# Editing a nanobody against a Lactobacillus ASCH domain protein

The surface this nanobody covers consists of a helix near the target's C-terminus, the loop leading into it and an adjacent strand. The target is an ASCH domain-containing protein from Lactobacillus. Every structure and outcome here is a computational prediction, and none comes from an assay.

Target sequence: MSEKYVSFEYEKNPVSIGMVSKNGWKQVIGTAVKIENIEIVYIHIDQNTVAVTDTVTGLIHKTIKIPFKINSAKEMERTTVPYSAMFAAELDRAGISKVKAKWGSELKDLEKKYGSKPPTIWLTKEMFELVKKNYEEY

Starting nanobody: DVQLVESGGGLVQPGGSLRLSCAASESLLSSYPMAWYRQGPGEQRELVAVIISPDQQNYADSVKGRFTISRDNAKNMVYLLMSNLRPEDTAVYYCNRDKRDPWGQGTQVTVSS

The two are predicted to dock like this:
């Protein structure tokens, strides 16, 4: 197994990223996982559903159905480890340069249709806790 | 580093309203969340409101429903509209990009009868 897979960080890296909606770009809150030089983002769609996306395109790669409520960062981390490991294995097989090139091309297409993607905004823990505390109302 | 200047504080009676302003020296506001913090006498600075995007504002429970954060990116301004003010809202108010900048002088809000 590559040392790269063992070292990926499940730090609580809260982030706001642009994702495409019916009305253009929309900022969505999630938790980023850094795998080598690539960042994937896990986003609560609802209590039992987590979307997997990336900071470059904001496109959904996969939706994860969870049989229990996700009530904490620890539970979110536990839920996402298998999928982060699977992505790391796919990255190693496909090659990081090819993934970056694909995402770059996809971003160009999205920006042609919807305008410039808004910047990725990294949140402090304090700000994320304020935002997360209000999550139940979404 | 962005320079931040707070203004609009003052003395107001309970139930009153004030609008705080935060002027930024650069046009980086749209790239970062903006927040208002407050520090009461002998207390630690606490986060009271955040604006991440035009559609995304969040508030501490103690001010929810009474305070509204907004921003005008064209003018490099962030605002905090405070209504139905209470004595416990008395504090020095500061704005910041999620603690990324040097703190300004703040603006004093005093709620007293």
């Amino acid at each position: 197994m590559s040392e790269k897979y063992v070292s990926f960080e499940y730090e609580k890296n809260p982030v706001s990223i642009g994702m495409v909606s019916k009305n253009g770009w929309k900022q969505v809150i999630g938790t980023a996982v850094k795998i080598e030089n690539i960042e994937i983002v896990y986003i609560h769609i609802d209590q039992n559903t987590v979307a997997v996306t990336d900071t470059v395109t904001g496109l959904i790669h996969k939706t994860i159905k969870i049989p229990f409520k996700i009530n904490s960062a620890k539970e979110m981390e536990r839920t996402t480890v298998p999928y982060s490991a699977m992505f790391a294995a796919e990255l190693d097989r496909a090659g990081i340069s090819k993934v970056k090139a694909k995402w770059g091309s996809e971003l160009k297409d999205l920006e042609k249709k919807y305008g410039s993607k808004p910047p990725t905004i990294w949140l402090t823990k304090e700000m994320f806790e304020l935002v997360k505390k209000n999550y139940e109302e979404y | 580093d962005v320079q931040l200047v707070e203004s609009g504080g003052g003395l107001v009676q309970p139930g009153g309203s004030l609008r705080l302003s935060c002027a930024a020296s650069e046009s980086l506001l749209s790239s970062y969340p903006m927040a208002w913090y407050r520090q009461g006498p002998g207390e630690q600075r606490e986060l009271v409101a955040v604006i991440i995007s035009p559609d995304q504002q969040n508030y501490a429970d103690s001010v929810k429903g009474r305070f509204t954060i907004s921003r005008d990116n064209a003018k490099n301004m962030v605002y905090l509209l405070m209504s139905n003010l209470r004595p416990e809202d008395t504090a020095v108010y500061y704005c910041n990009r999620d603690k990324r900048d040097p703190w300004g002088q703040g603006t004093q809000v005093t709620v007293s009868s």

Numbering is sequential along each chain, without an antibody scheme. Each round edits the template, the best design so far, and is compared with it. Edits always refer to the nanobody, whose binding loops are CDR1, CDR2 and CDR3.

## Round 1: Y59V and D98L

Problem: How does the design fare with Y59V in CDR2 and D98L in CDR3?

Solution: It ranks worse. In the template, D98 hydrogen-bonds to target T124, including its backbone, and packs against T124 and M127, while Y59 only grazes target L130 and N134. Leucine's side chain cannot make those bonds, which may matter. The variant has no reliable pose, so its contacts are unknown.

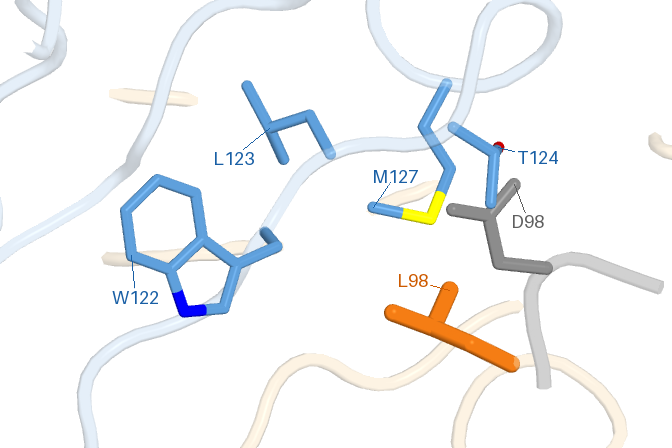
D98L is shown near target W122, L123, T124 and M127, with the old side chain gray, the new one orange and target residues blue. Throughout, dashed lines are the polar contacts of just the one model drawn; the text counts only contacts that most of the models share.

## Round 2: V50I and Q56W

Problem: What follows from enlarging two CDR2 residues with V50I and Q56W?

Solution: The pair is predicted to diminish binding. V50 rests on target M127 in the helix, and Q56 on target I29 in the strand. Extra bulk could crowd either spot, but the variant's placement is too uncertain to tell.

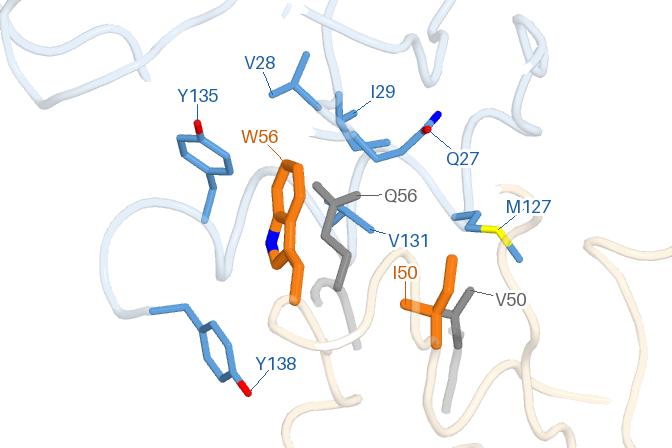
Q56W and V50I appear with target Q27, I29, M127 and Y135.

## Round 3: P33H and D98H

Problem: What happens when P33H and D98H put histidine into CDR1 and CDR3?

Solution: The variant is inferior by the score. P33 sits against the target's hydrophobic I121, L123 and M127, which may suit a polar ring poorly. D98H also removes the carboxylate that bonds to target T124. No dependable pose emerges to test either explanation.

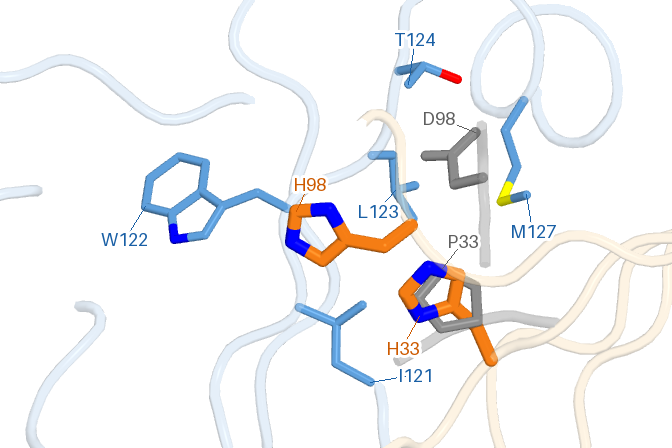
D98H and P33H, laid onto the template's pose, are shown with target I121, L123, T124 and M127.

## Round 4: A35M, D98N and K99T

Problem: How does A35M in CDR1 perform alongside D98N and K99T in CDR3?

Solution: This combination ranks worse and cannot be placed with confidence. Threonine cannot keep K99's salt bridge to target E126, and asparagine removes the charge facing target T124. Methionine adds length where A35 just reaches target M127. Any of these could contribute.

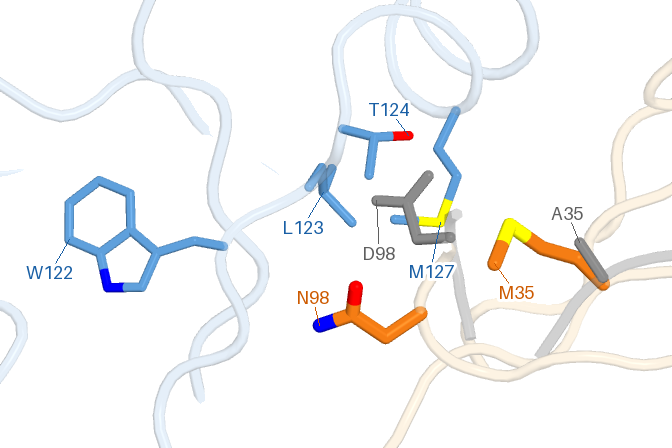
D98N and A35M are drawn beside target L123, T124 and M127.

## Round 5: P33V and S53R

Problem: What is the effect of P33V in CDR1 with S53R in CDR2?

Solution: Predicted binding diminishes, and the pose is unresolved. Valine keeps position 33 hydrophobic but changes the shape presented to target I121, L123 and M127. Arginine puts a long, charged chain where little S53 meets target Q27. Their effects cannot be separated.

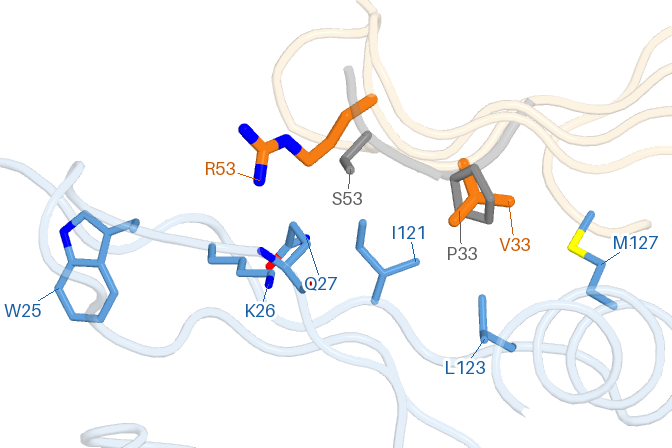
P33V and S53R are shown with target Q27, I121, L123 and M127.

## Round 6: S31L, Y59F and D98N

Problem: Where does the design stand with S31L in CDR1, Y59F in CDR2 and D98N in CDR3?

Solution: It is inferior by the score, with no trustworthy pose. S31 only brushes target P119 and I121, and Y59 is similarly peripheral. D98N alters the most engaged residue, so a disturbed contact with target T124 is a plausible but unproven cause.

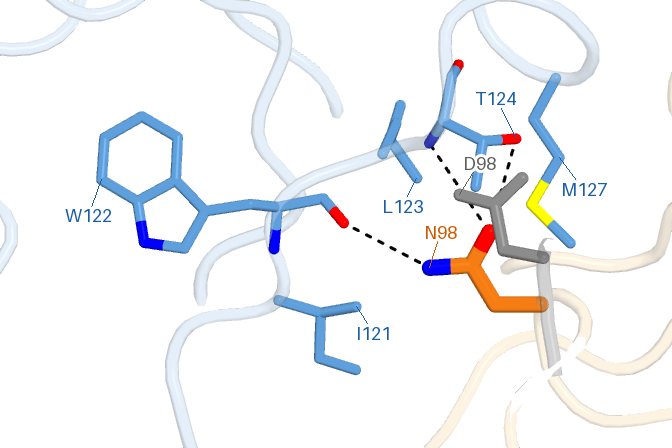
D98N is shown among target W122, L123, T124 and M127.

## Round 7: S30M and R100L

Problem: What do the hydrophobic edits S30M in CDR1 and R100L in CDR3 do?

Solution: They are predicted to diminish binding. S30 makes only glancing contact with target I121, as does R100 with target W122. The variant has no settled pose, and these slight contacts do not explain the loss.

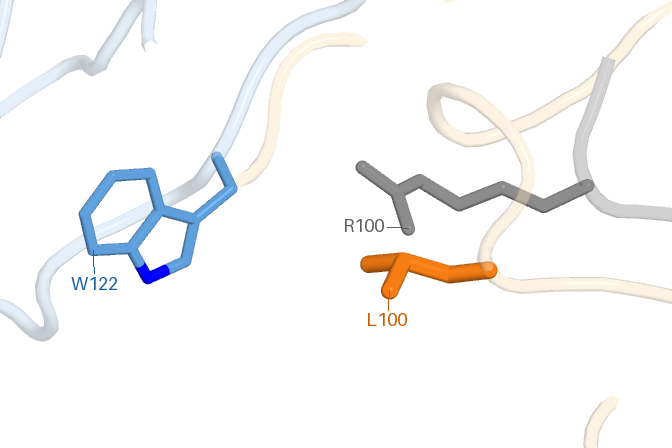
R100L is drawn next to target W122.

## Round 8: Y32Q and Y59M

Problem: How does replacing tyrosines in CDR1 and CDR2, through Y32Q and Y59M, turn out?

Solution: The design ranks worse. Y32 skims target I121, and Y59 skims target L130 and N134. The rings might support the nanobody's own structure, but the contacts offer no explanation and the new pose is unreliable.

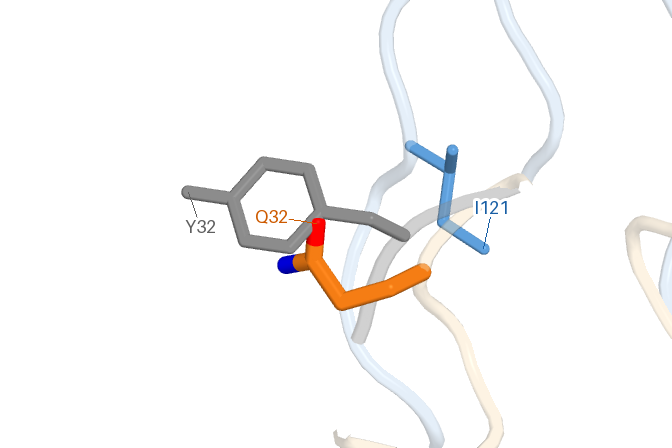
Y32Q, laid onto the template's pose, is shown near target I121.

## Round 9: P33R and Y59V

Problem: What results from P33R in CDR1 together with Y59V in CDR2?

Solution: The result is inferior by the score. Arginine replaces the compact proline against target I121, L123 and M127, and valine removes the ring near target L130. With the placement uncertain, and Y59V also present in round 1, the loss cannot be pinned on arginine.

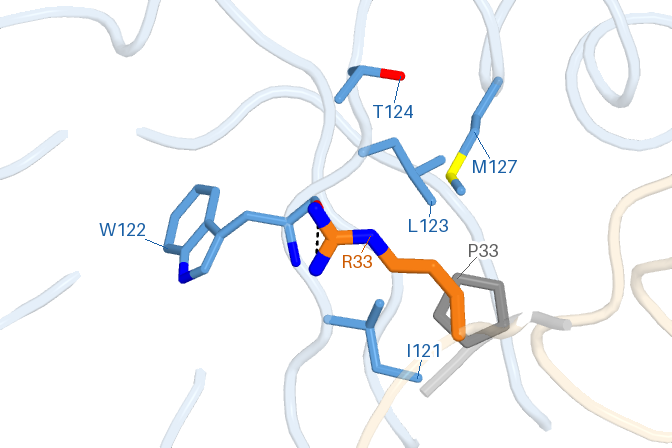
P33R appears with target I121, W122, L123 and M127.

## Round 10: D98N and R100G

Problem: How does CDR3 respond to D98N and R100G?

Solution: The edits are predicted to diminish binding, and no convincing pose is found. Asparagine changes the hydrogen-bonding group facing target T124, while glycine removes the side chain near target W122 and may loosen the loop. D98N has lost in several combinations but never appears alone.

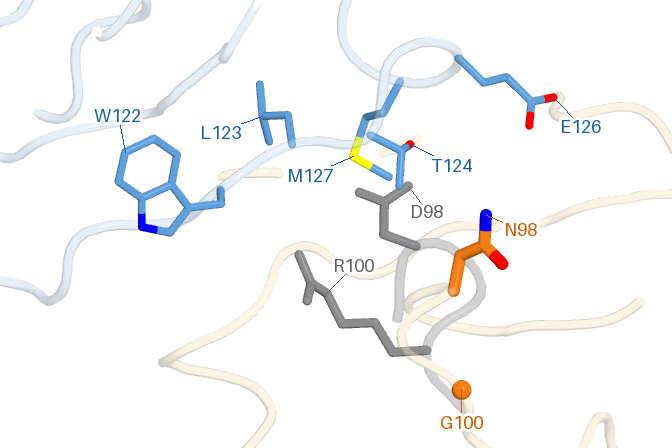
D98N and R100G, laid onto the template's pose, are shown with target W122, T124 and M127.

## Round 11: P33D, I52V and K99G

Problem: What comes of combining P33D in CDR1, I52V in CDR2 and K99G in CDR3?

Solution: The variant ranks worse and lacks a credible pose. Aspartate brings charge toward target I121, L123 and M127, and glycine removes the salt bridge to target E126. Both are plausible costs. I52V shortens a side chain resting on target L123.

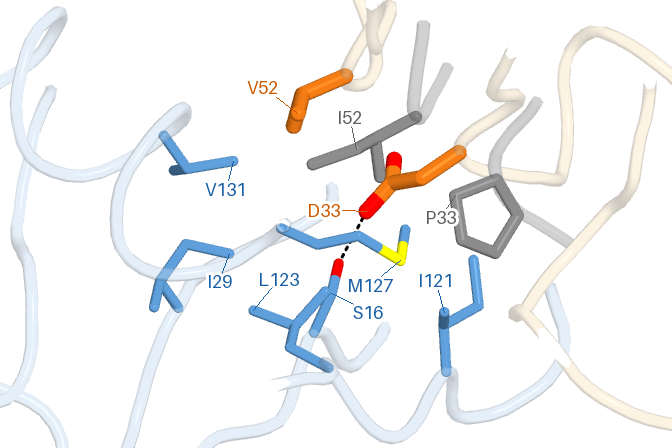
P33D and I52V are drawn with target I121, L123, M127 and V131.

## Round 12: P33A and I52V

Problem: How do P33A in CDR1 and I52V in CDR2 compare with the template?

Solution: They are predicted to boost binding greatly, and this design becomes the template. A33 and V52 both pack against target L123. The backbones of A33 and S31 now hydrogen-bond to the backbone of target W122, and Y32 packs against that tryptophan. D98 gives up its hydrogen bonds to target T124 and its packing on M127, so those are dispensable here.

Unlike proline, alanine has a backbone NH, and it may let CDR1 settle along the target loop. The earlier replacements at 33 also have that NH, so side-chain size or the accompanying edits probably matter too. Neither edit is tested alone.

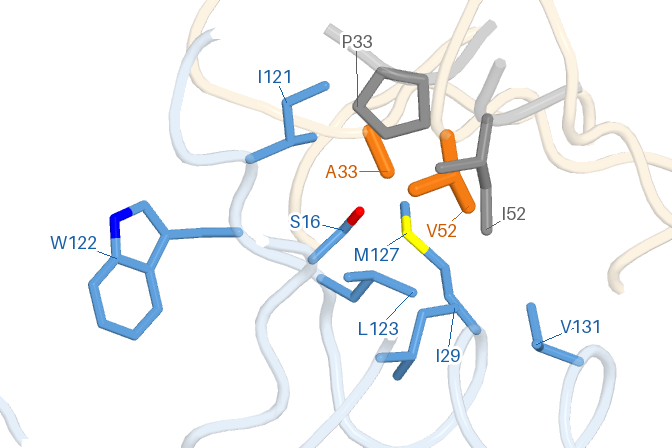
P33A and I52V are shown with target I121, W122, L123 and M127.

## Round 13: Q57T, N58G and K99R

Problem: What happens with Q57T and N58G in CDR2, plus K99R in CDR3?

Solution: The design is superior by the score and becomes the template. R99 keeps the salt bridge to target E126. N58's packing against target L130, V131 and N134 shrinks to a light touch on L130 and V131, which T57, unlike Q57, also grazes.

Elsewhere, A33 gains target M127, V50 gains V131 and V52 gains I121, although CDR1 loses its bonds and packing with target W122. Removing the side chain at 58 may let CDR2 sit closer, but the credit belongs to the set.

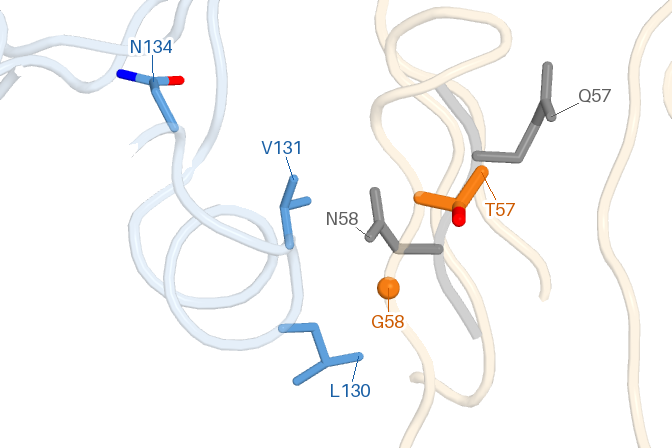
N58G and Q57T appear beside target L130, V131 and N134.

## Round 14: S31N, A33R and Y59W

Problem: What is the outcome of S31N and A33R in CDR1 with Y59W in CDR2?

Solution: The variant ranks about the same, so the template stays. R33 retains alanine's packing on target M127, packs against W122 and hydrogen-bonds to its backbone. N31 and W59 remain marginal, and V50 loses target V131. The gains and loss may cancel. Position 33 can evidently hold a long, flexible side chain in this setting.

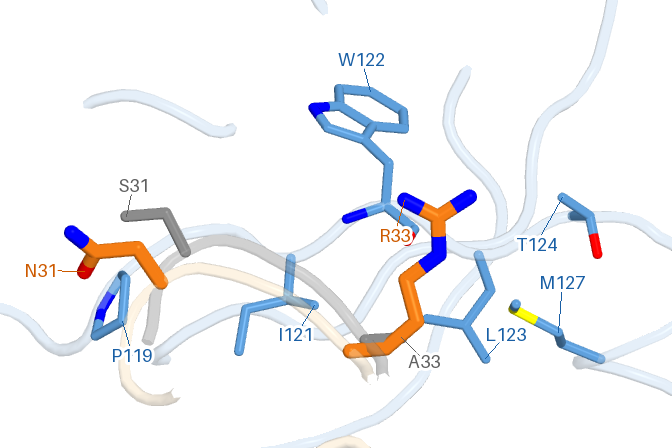
A33R and S31N are shown with target P119, I121, W122 and M127.

## Round 15: S53T and D101A

Problem: How does the design fare with S53T in CDR2 and D101A in CDR3?

Solution: It ranks better and is carried forward as the template. T53 packs against target Q27, which serine only grazes, probably thanks to its extra methyl group. S31 and A33 regain their backbone bonds to target W122, and Y32 its packing, while A33 loses target M127 and V52 loses L123. Neither D101 nor A101 holds a lasting target contact, though an indirect contribution remains possible.

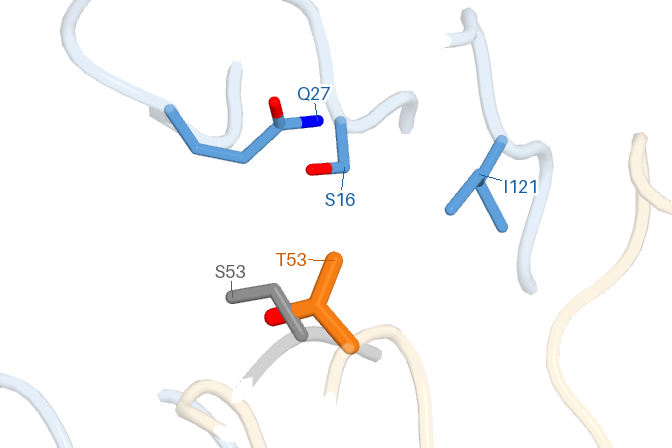
S53T is drawn with target S16, Q27 and I121.

## Round 16: T53F, N96L and R99N

Problem: What follows from T53F in CDR2 with N96L and R99N in CDR3?

Solution: Predicted binding diminishes sharply. The salt bridge to target E126 disappears, leaving N99 just brushing T124, and L96 loses asparagine's faint contact with target M127. Q56 loses a hydrogen bond to the backbone of target Q27, and D98 comes off target T124.

F53 keeps target Q27 and adds P118 and P119, and V52 regains L123. The added packing apparently fails to repay the lost polar contacts, though no edit is isolated.

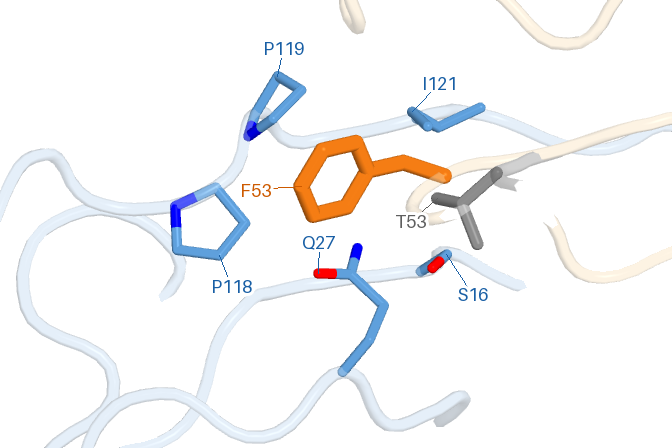
T53F is shown with target Q27, P118 and P119.

## Round 17: S31P and V52I

Problem: What do S31P in CDR1 and V52I in CDR2 do together?

Solution: The pair is inferior by the score. P31 packs against target P119, but serine's backbone bond to target W122 is gone. So are the contacts of Y32 and A33 with W122, and of A33 with target L123. I52 reaches target S16, L123 and V131 as well as I121. Proline's rigid backbone may pull CDR1 out of register, or the larger isoleucine may displace it.

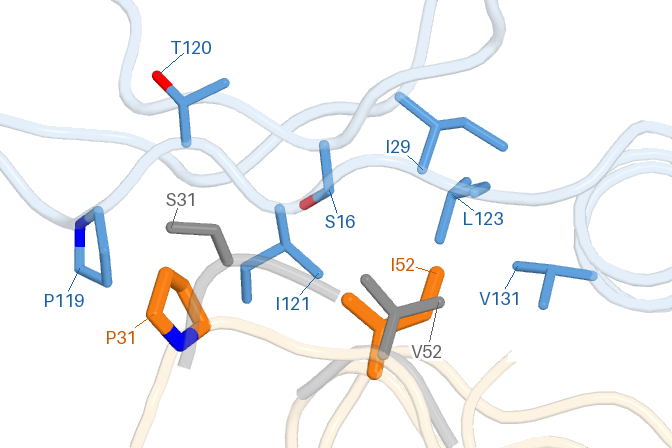
V52I and S31P appear with target S16, P119, I121, L123 and V131.

## What this target wants from a binder

The best design comes from round 15 and carries P33A, I52V, S53T, Q57T, N58G, K99R and D101A. It ranks far better than the start, and its predicted interface is confident.

Final nanobody: DVQLVESGGGLVQPGGSLRLSCAASESLLSSYAMAWYRQGPGEQRELVAVIVTPDQTGYADSVKGRFTISRDNAKNMVYLLMSNLRPEDTAVYYCNRDRRAPWGQGTQVTVSS

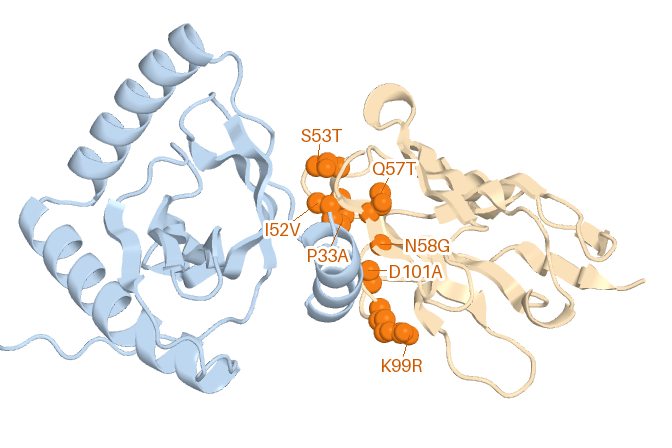
The final complex shows the target in pale blue, the nanobody in pale orange and the side chains that differ from the start as orange spheres.

Along the target loop, the predictions favor CDR1 lying backbone to backbone with W122, through the nanobody's S31 and A33. Y32 supplies an aromatic ring against that tryptophan, A33 meets target L123, and D98 packs against target T124. Small residues serve well at 31 and 33, although arginine at 33 is tolerated in one combination.

For the target's hydrophobic patch, they favor modest aliphatic side chains: nanobody L47 against L130, V50 against M127, L130 and V131, and V52 against I121, with glycine nearby at 58. At the strand, nanobody T53 packs against Q27, while Q56 hydrogen-bonds to target S16 and the Q27 backbone and rests on I29 and Y135.

Along the helix, they favor a positive residue at nanobody position 99 facing target E126 and the acidic framework residue D61 facing target K133. Nanobody K64 and the T57 backbone hydrogen-bond to target N134.

The predictions disfavor designs with proline at 31 or 33, a neutral residue at 99, a replacement for D98, or bulkier side chains at 50, 52, 53 and 56. Each warning rests on combined edits, so it applies most safely to the combinations tried.